Our target is a putative plasmid stabilization system protein from Treponema primitia, or possibly one domain of it.

Here is its sequence: MRKIIWAKHGENAFDNILKYIIENSGSINASKVYDEIIGKIELLKSERVTTRKSQELLEIGINDVFEINVKPWKIYYKILNNNKLISIQYILDTRRNIEEVLLNLVIENKI

And here is the 75-residue minibinder we start from: MTRAEKRRIARKIMREFRRRGRSAFHLRFARLQVEAIAKGRISEEHLREFEEAFGPDDDEIDEEFEREIDEIFDE

Predicted structure:
Amino acid sequence: MRKIIWAKHGENAFDNILKYIIENSGSINASKVYDEIIGKIELLKSERVTTRKSQELLEIGINDVFEINVKPWKIYYKILNNNKLISIQYILDTRRNIEEVLLNLVIENKI
Amino acid sequence: MTRAEKRRIARKIMREFRRRGRSAFHLRFARLQVEAIAKGRISEEHLREFEEAFGPDDDEIDEEFEREIDEIFDE
């Protein structure tokens, strides 16, 4: 089975999403979102599970980042260590300008 | 809502996430919630919804978690 690790900016993004929901919608709604995101990420522990690459990142020359959808969020990850390691790179709210957010992350060396 | 009531709800949150495992991420999410409670950033309506949705706070939590709650509530 693959091991899951979190890059710093992925952790921070998840924290910010959860903190926002906790403060604006309460712990019950935040727990539902937490469970959905974690549950989807847990599927990546299977070496047989792979999702498609991020089209937006491909268009700017980044070809090693995959995505999972958990509406309204996208989760970005890399597959490392000969398919034995998943590194969660970032989580973003797709109601934002995805291309702008991803470009800024690349410019800032955060993905 | 009283400080004691807020602490009781914080214990329920820690207990719930202890049951899901002791991974750093489960604890991190629990700490975010406890901090928001301690700093008054969650409405009383949402706190009562959480309390009503989960059963009695009968289980003990680890001393480590009790210390974490105390530290967060101290400032």

The site is mostly helical. It offers nonpolar side chains such as L18, I22, I28 and Y34, the acids E11, D15 and D35, and W6 from a strand. The binder lays its second helix across this surface, flanked by contacts from its first and third helices and a loop.

Every structure and binding effect we will see is a prediction, and none has been measured. Each round mutates the best design so far, which we call the baseline.

## Round 1: positions 29, 33 and 53

Swapped into the starting design, F29→M, Q33→I and A53→Y impair predicted binding. The variant has no reliable pose, so we can only ask what it gives up. On helix 2, the binder's F29 lies among the target's L18, I22, A30, S31 and Y34, while Q33 hydrogen-bonds to the target's S27. Methionine lacks the ring, isoleucine cannot make that bond, and tyrosine adds bulk where A53 meets the target's I28. Any of these could be responsible.

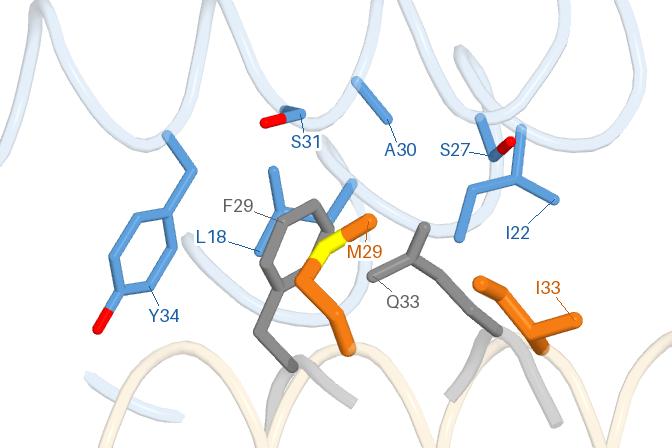
F29→M and Q33→I near the target's L18, I22, S27 and Y34, with old side chains in gray, new ones in orange and target residues in blue. Only one of the repeated predictions is pictured each time, with dashes for its possible hydrogen bonds; a bond that most other predictions lack is treated as absent in the text.

## Round 2: positions 28, 29 and 53

With R28→Q, F29→H and A53→S, the modelled interaction loses strength against the baseline. Again the binder cannot be placed with confidence. Glutamine removes the charge that pairs the binder's R28 with the target's D15, and the other mutations put polar groups against nonpolar surface. We keep the starting design.

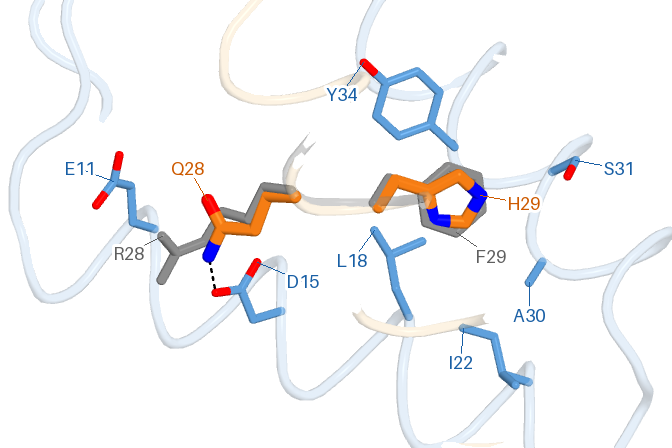
F29→H and R28→Q with the target's E11, D15, L18, I22 and Y34.

## Round 3: position 20

The R20→E variant's predicted affinity is roughly maintained. On helix 1, the binder's R20 forms a salt bridge with the target's D35; glutamate finds no lasting partner, and the binder's I42 also loses touch with the target's I22. Since reversing the charge costs so little, that bridge seems dispensable here. With no gain, the baseline stands.

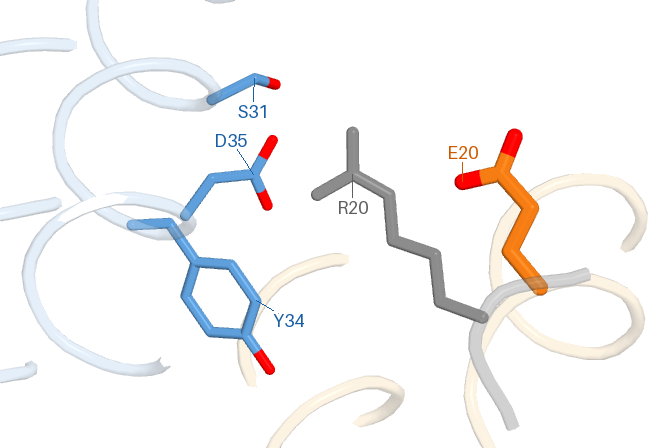
R20→E beside the target's S31, Y34 and D35.

## Round 4: position 54

Introduced into the baseline, F54→H greatly boosts predicted binding. Yet neither phenylalanine nor histidine at this binder loop position makes steady contact with the target, so the contacts do not explain the gain. An effect on the binder's own fold is one possibility. We carry H54 forward.

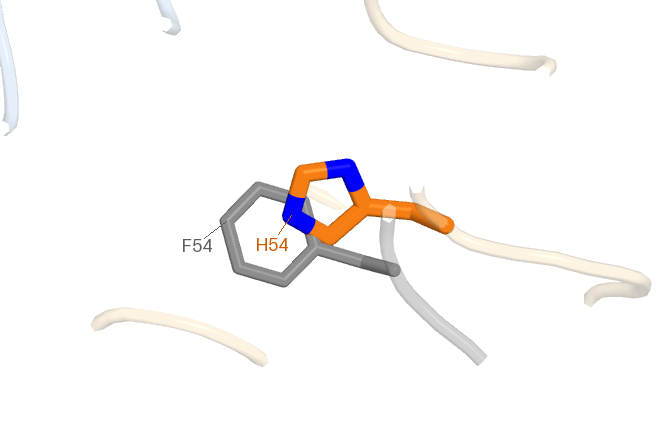
F54→H, with no target residue close enough to be drawn.

## Round 5: positions 46 and 49

The H46→L and E49→Y variant's computed interaction loses a great deal of strength. In the baseline's helix 3, H46 rests on the target's S25 and G26, and E49 grazes the target's I28. The variant has no dependable pose. This edge may prefer polar side chains, but we cannot separate the mutations, and we keep neither.

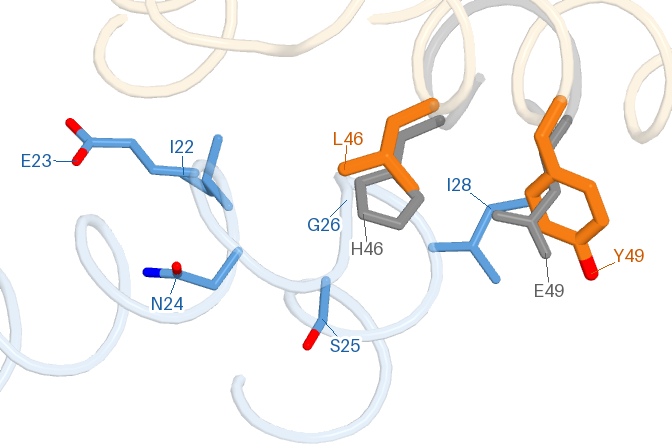
H46→L and E49→Y near the target's S25, G26 and I28.

## Round 6: position 20

With R20→A, predicted affinity decreases. The salt bridge to the target's D35 disappears, as does a backbone hydrogen bond that the binder's F25 now makes to the target's Y34. Glutamate also broke the bridge and was tolerated, though on an earlier baseline, so the lost charge pair is unlikely to be the whole story. Alanine is set aside.

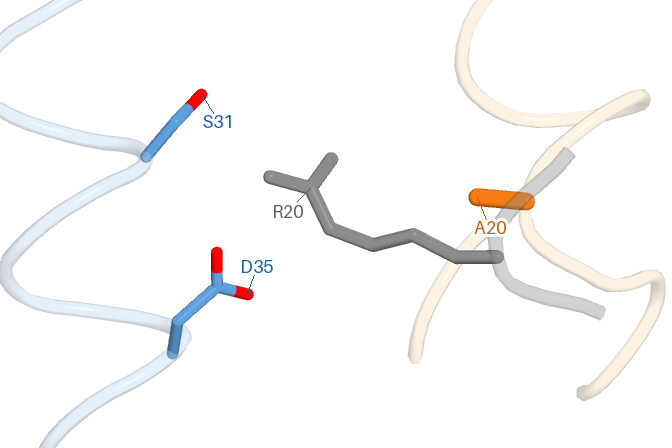
R20→A with the target's S31 and D35.

## Round 7: positions 20, 25 and 52

Together, R20→N, F25→P and E52→R boost predicted binding. Looking at contacts, though, we mostly see losses. The binder's N20 lacks the bridge to the target's D35. Its F25 lay against the target's W6, E11 and F14 and hydrogen-bonded to Y34, whereas proline only brushes W6, Y34 and I38. Binder position 52 has no steady contact either way.

Elsewhere, the binder's H26 loses a hydrogen bond to the target's Y34, L32 slips off the target's L18 and K19, and R41 comes near the like-charged K19. None of this explains the gain. Proline may steady the beginning of helix 2, but its effect is not isolated. All three mutations enter the baseline.

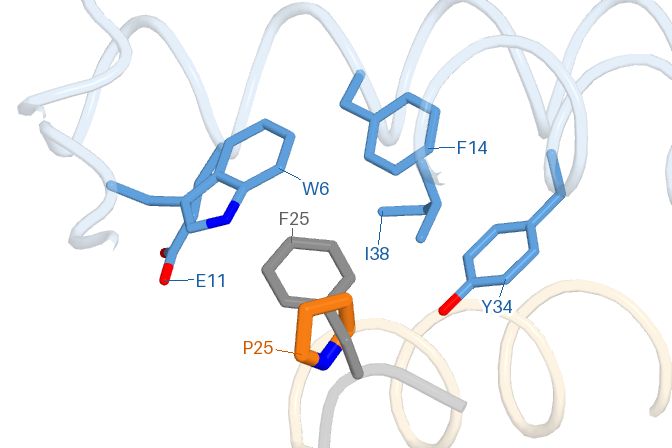
F25→P among the target's W6, E11, F14, Y34 and I38.

## Round 8: positions 25 and 29

With P25→T and F29→W, the modelled interaction is far weaker than the baseline's. The binder's T25 settles against the target's Y34, H26 regains its hydrogen bond there, and W29 touches the same target residues as phenylalanine. But the binder's Q33 comes off the target's I22. The larger ring may crowd its neighbor, or proline's rigidity may be missed. Both mutations are dropped.

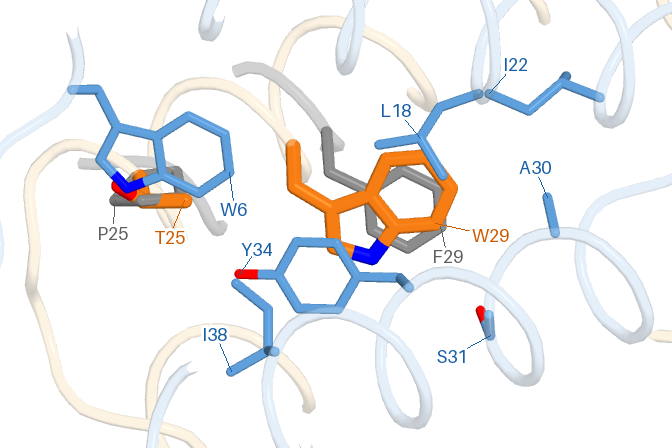
F29→W and P25→T with the target's W6, L18, I22 and Y34.

## Round 9: positions 28, 33 and 50

For R28→K, Q33→I and F50→Y, predicted affinity decreases sharply, and no trustworthy pose emerges. In this baseline, the binder's R28 bridges both E11 and D15 on the target. Lysine keeps the charge but lacks arginine's broad, forked tip. Isoleucine forfeits the hydrogen bond to the target's S27, and tyrosine adds a hydroxyl to the helix 3 ring resting on that serine. Each is a plausible cost, and the baseline holds.

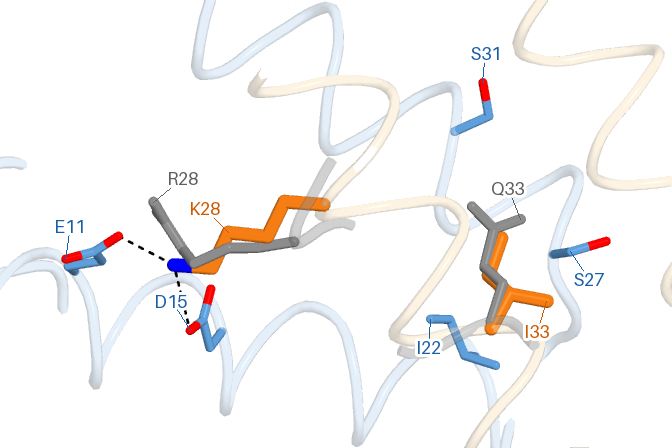
R28→K and Q33→I with the target's E11, D15, I22 and S27.

## Round 10: positions 26 and 50

Swapped into the baseline, H26→E and F50→M severely impair predicted binding. The binder's E26 keeps the backbone hydrogen bond and packing with the target's Y34, and M50 still meets the target's S27. The binder's L32 regains the target's L18, but Q33 loses its bond to S27. Perhaps the ring at binder position 50 helps hold that region in place. We keep neither mutation.

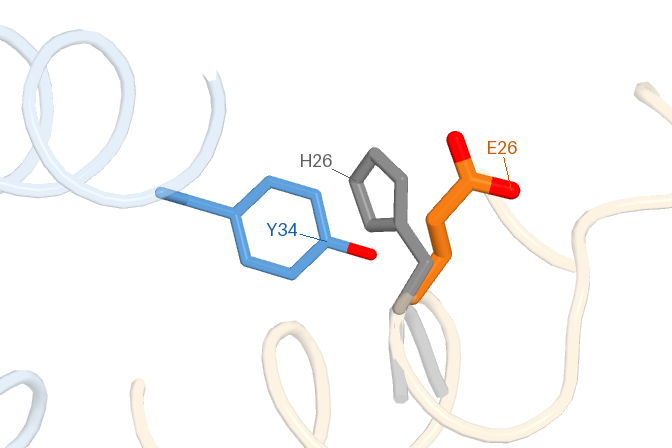
H26→E beside the target's Y34.

## Round 11: positions 13, 29 and 50

With I13→A, F29→V and F50→R, the computed interaction loses much of its strength, and the pose becomes uncertain. The binder's I13, on helix 1, only skims the target's S27. Valine probably underfills the space F29 occupies between the target's L18, I22 and Y34, while arginine puts a charge where F50 lay against S27. The baseline is unchanged.

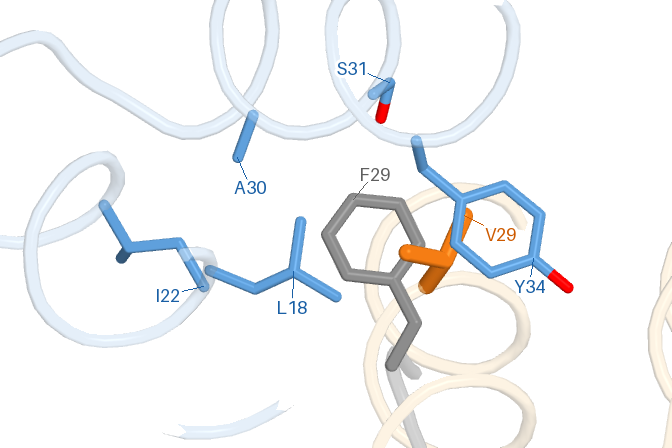
F29→V among the target's L18, I22, A30, S31 and Y34.

## Round 12: positions 28, 36 and 41

The variant with R28→K, A36→K and R41→S shows a steep decrease in predicted affinity, with no convincing pose. Lysine again replaces the arginine facing the target's E11 and D15. The binder's A36, just touching the target's I22 and E23, becomes much longer. Serine removes the loop's positive charge near the target's K19, but probably also its packing on E23. The blame could be shared, and nothing carries forward.

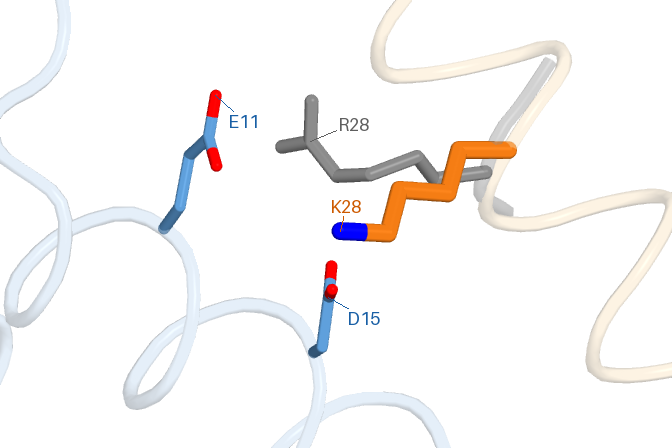
R28→K by the target's E11 and D15, with the variant laid onto the earlier design's pose.

## Round 13: positions 26 and 50

Placed in the baseline, H26→F and F50→L greatly impair predicted binding. The binder's F26 preserves the contacts with the target's Y34, and L50 still touches the target's S27, now joined by the binder's Q33. The binder's E49, however, loses the target's I28. These small shifts hardly explain so large a drop. As in round 10, the ring at position 50 is gone, but position 26 changes too. We keep the baseline.

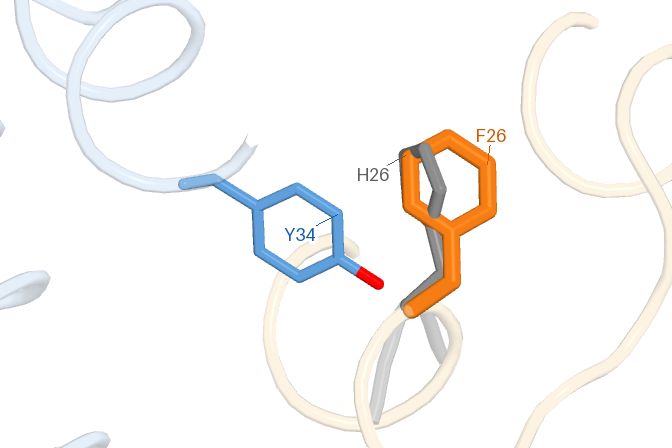
H26→F beside the target's Y34.

## Round 14: positions 28 and 33

The modelled interaction of the R28→E and Q33→L variant is much weaker, and its pose is unresolved. Glutamate would face the target's acidic E11 and D15, likely turning attraction into repulsion. Leucine might suit the target's I22, but cannot replace glutamine's hydrogen bond to S27. Both are discarded.

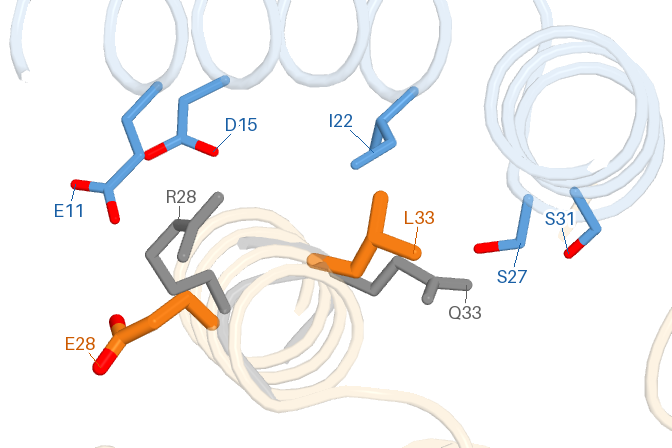
R28→E and Q33→L near the target's E11, D15, I22 and S27, with the variant laid onto the earlier design's pose.

## Round 15: position 28

With R28→H alone, predicted affinity decreases greatly. Histidine touches and hydrogen-bonds to the target's D15, and the binder's H26 regains a bond to the target's Y34, but the salt bridges to E11 and D15 vanish. Here the position is isolated, and we can infer that a short, mostly neutral side chain serves these acids poorly. Arginine stays.

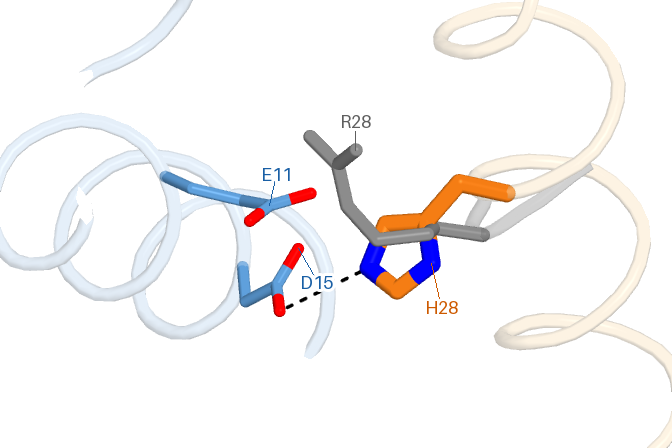
R28→H with the target's E11 and D15.

## Round 16: positions 28, 41 and 42

Brought into the baseline, R28→S, R41→V and I42→L strongly impair predicted binding. Serine makes no steady contact with the target. In the binder's loop, V41 only grazes the target's E23, while L42 retains the contact with I22. The binder's P25 moves onto the target's W6. Given round 15, losing R28 is the likeliest cause, though the loop may contribute. The baseline remains.

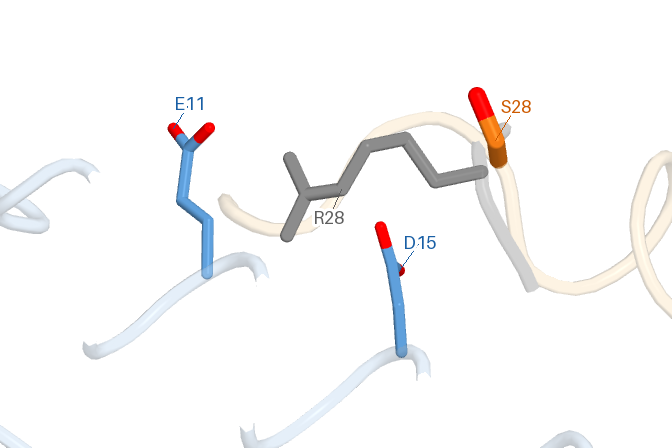
R28→S with the target's E11 and D15.

## Round 17: positions 20 and 26

With N20→R and H26→A, the predicted interaction gains strength over the baseline. The restored arginine bridges to the target's D35 and also leans on Y34. Alanine gives up histidine's packing on Y34 but keeps the backbone hydrogen bond, which needs no particular side chain. The smaller residue may leave arginine room, though we cannot divide the credit. We keep both.

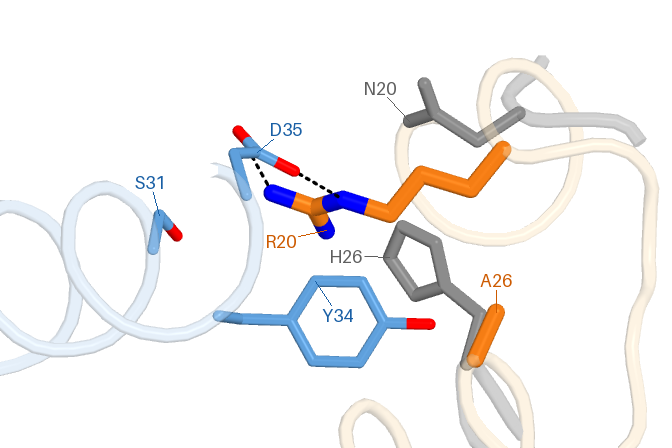
N20→R and H26→A with the target's S31, Y34 and D35.

## What this target wants

That variant is our best overall, with a confidently modelled interface and far better predicted binding than the start. It carries F25→P, H26→A, E52→R and F54→H, with R20 restored.

Its sequence is: MTRAEKRRIARKIMREFRRRGRSAPALRFARLQVEAIAKGRISEEHLREFERAHGPDDDEIDEEFEREIDEIFDE

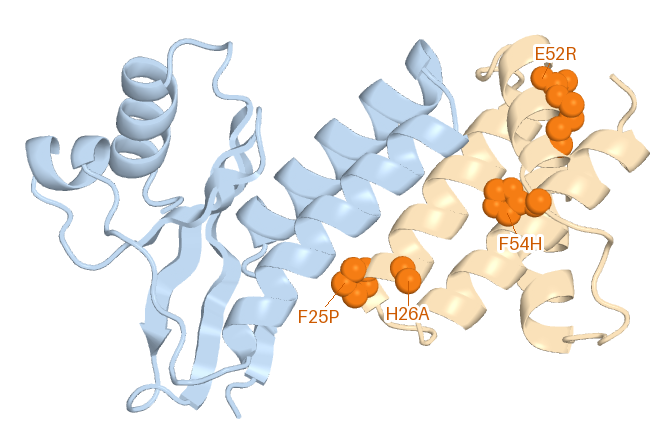
The whole final complex, with the target in pale blue, the binder in pale orange and side chains that differ from the start as orange spheres.

The predictions favor an interface built on the binder's helix 2. The clearest requirement is arginine at 28, long and positive, reaching the target's E11 and D15. Beside it, they favor phenylalanine at 29, against the target's L18, I22 and Y34, and glutamine at 33, touching I22 and hydrogen-bonding to S27. On helix 3, they favor phenylalanine at 50, over the target's S27 and I28. Those last three preferences come only from combined mutations, so they are less certain.

Around the target's Y34, the favored arrangement is proline at binder position 25, alanine at 26 bonding through its backbone, and arginine at 20, whose bridge to the target's D35 appears optional. The binder's H46 and E49 and its loop residues R41 and I42 complete the rim. Histidine at 54 is favored too, despite making no steady contact.

The predictions argue against shortening, neutralizing or reversing the charge at binder position 28, and even lysine appears only in poorer variants. They also discourage swapping the rings at 29 and 50, or making position 33 purely nonpolar.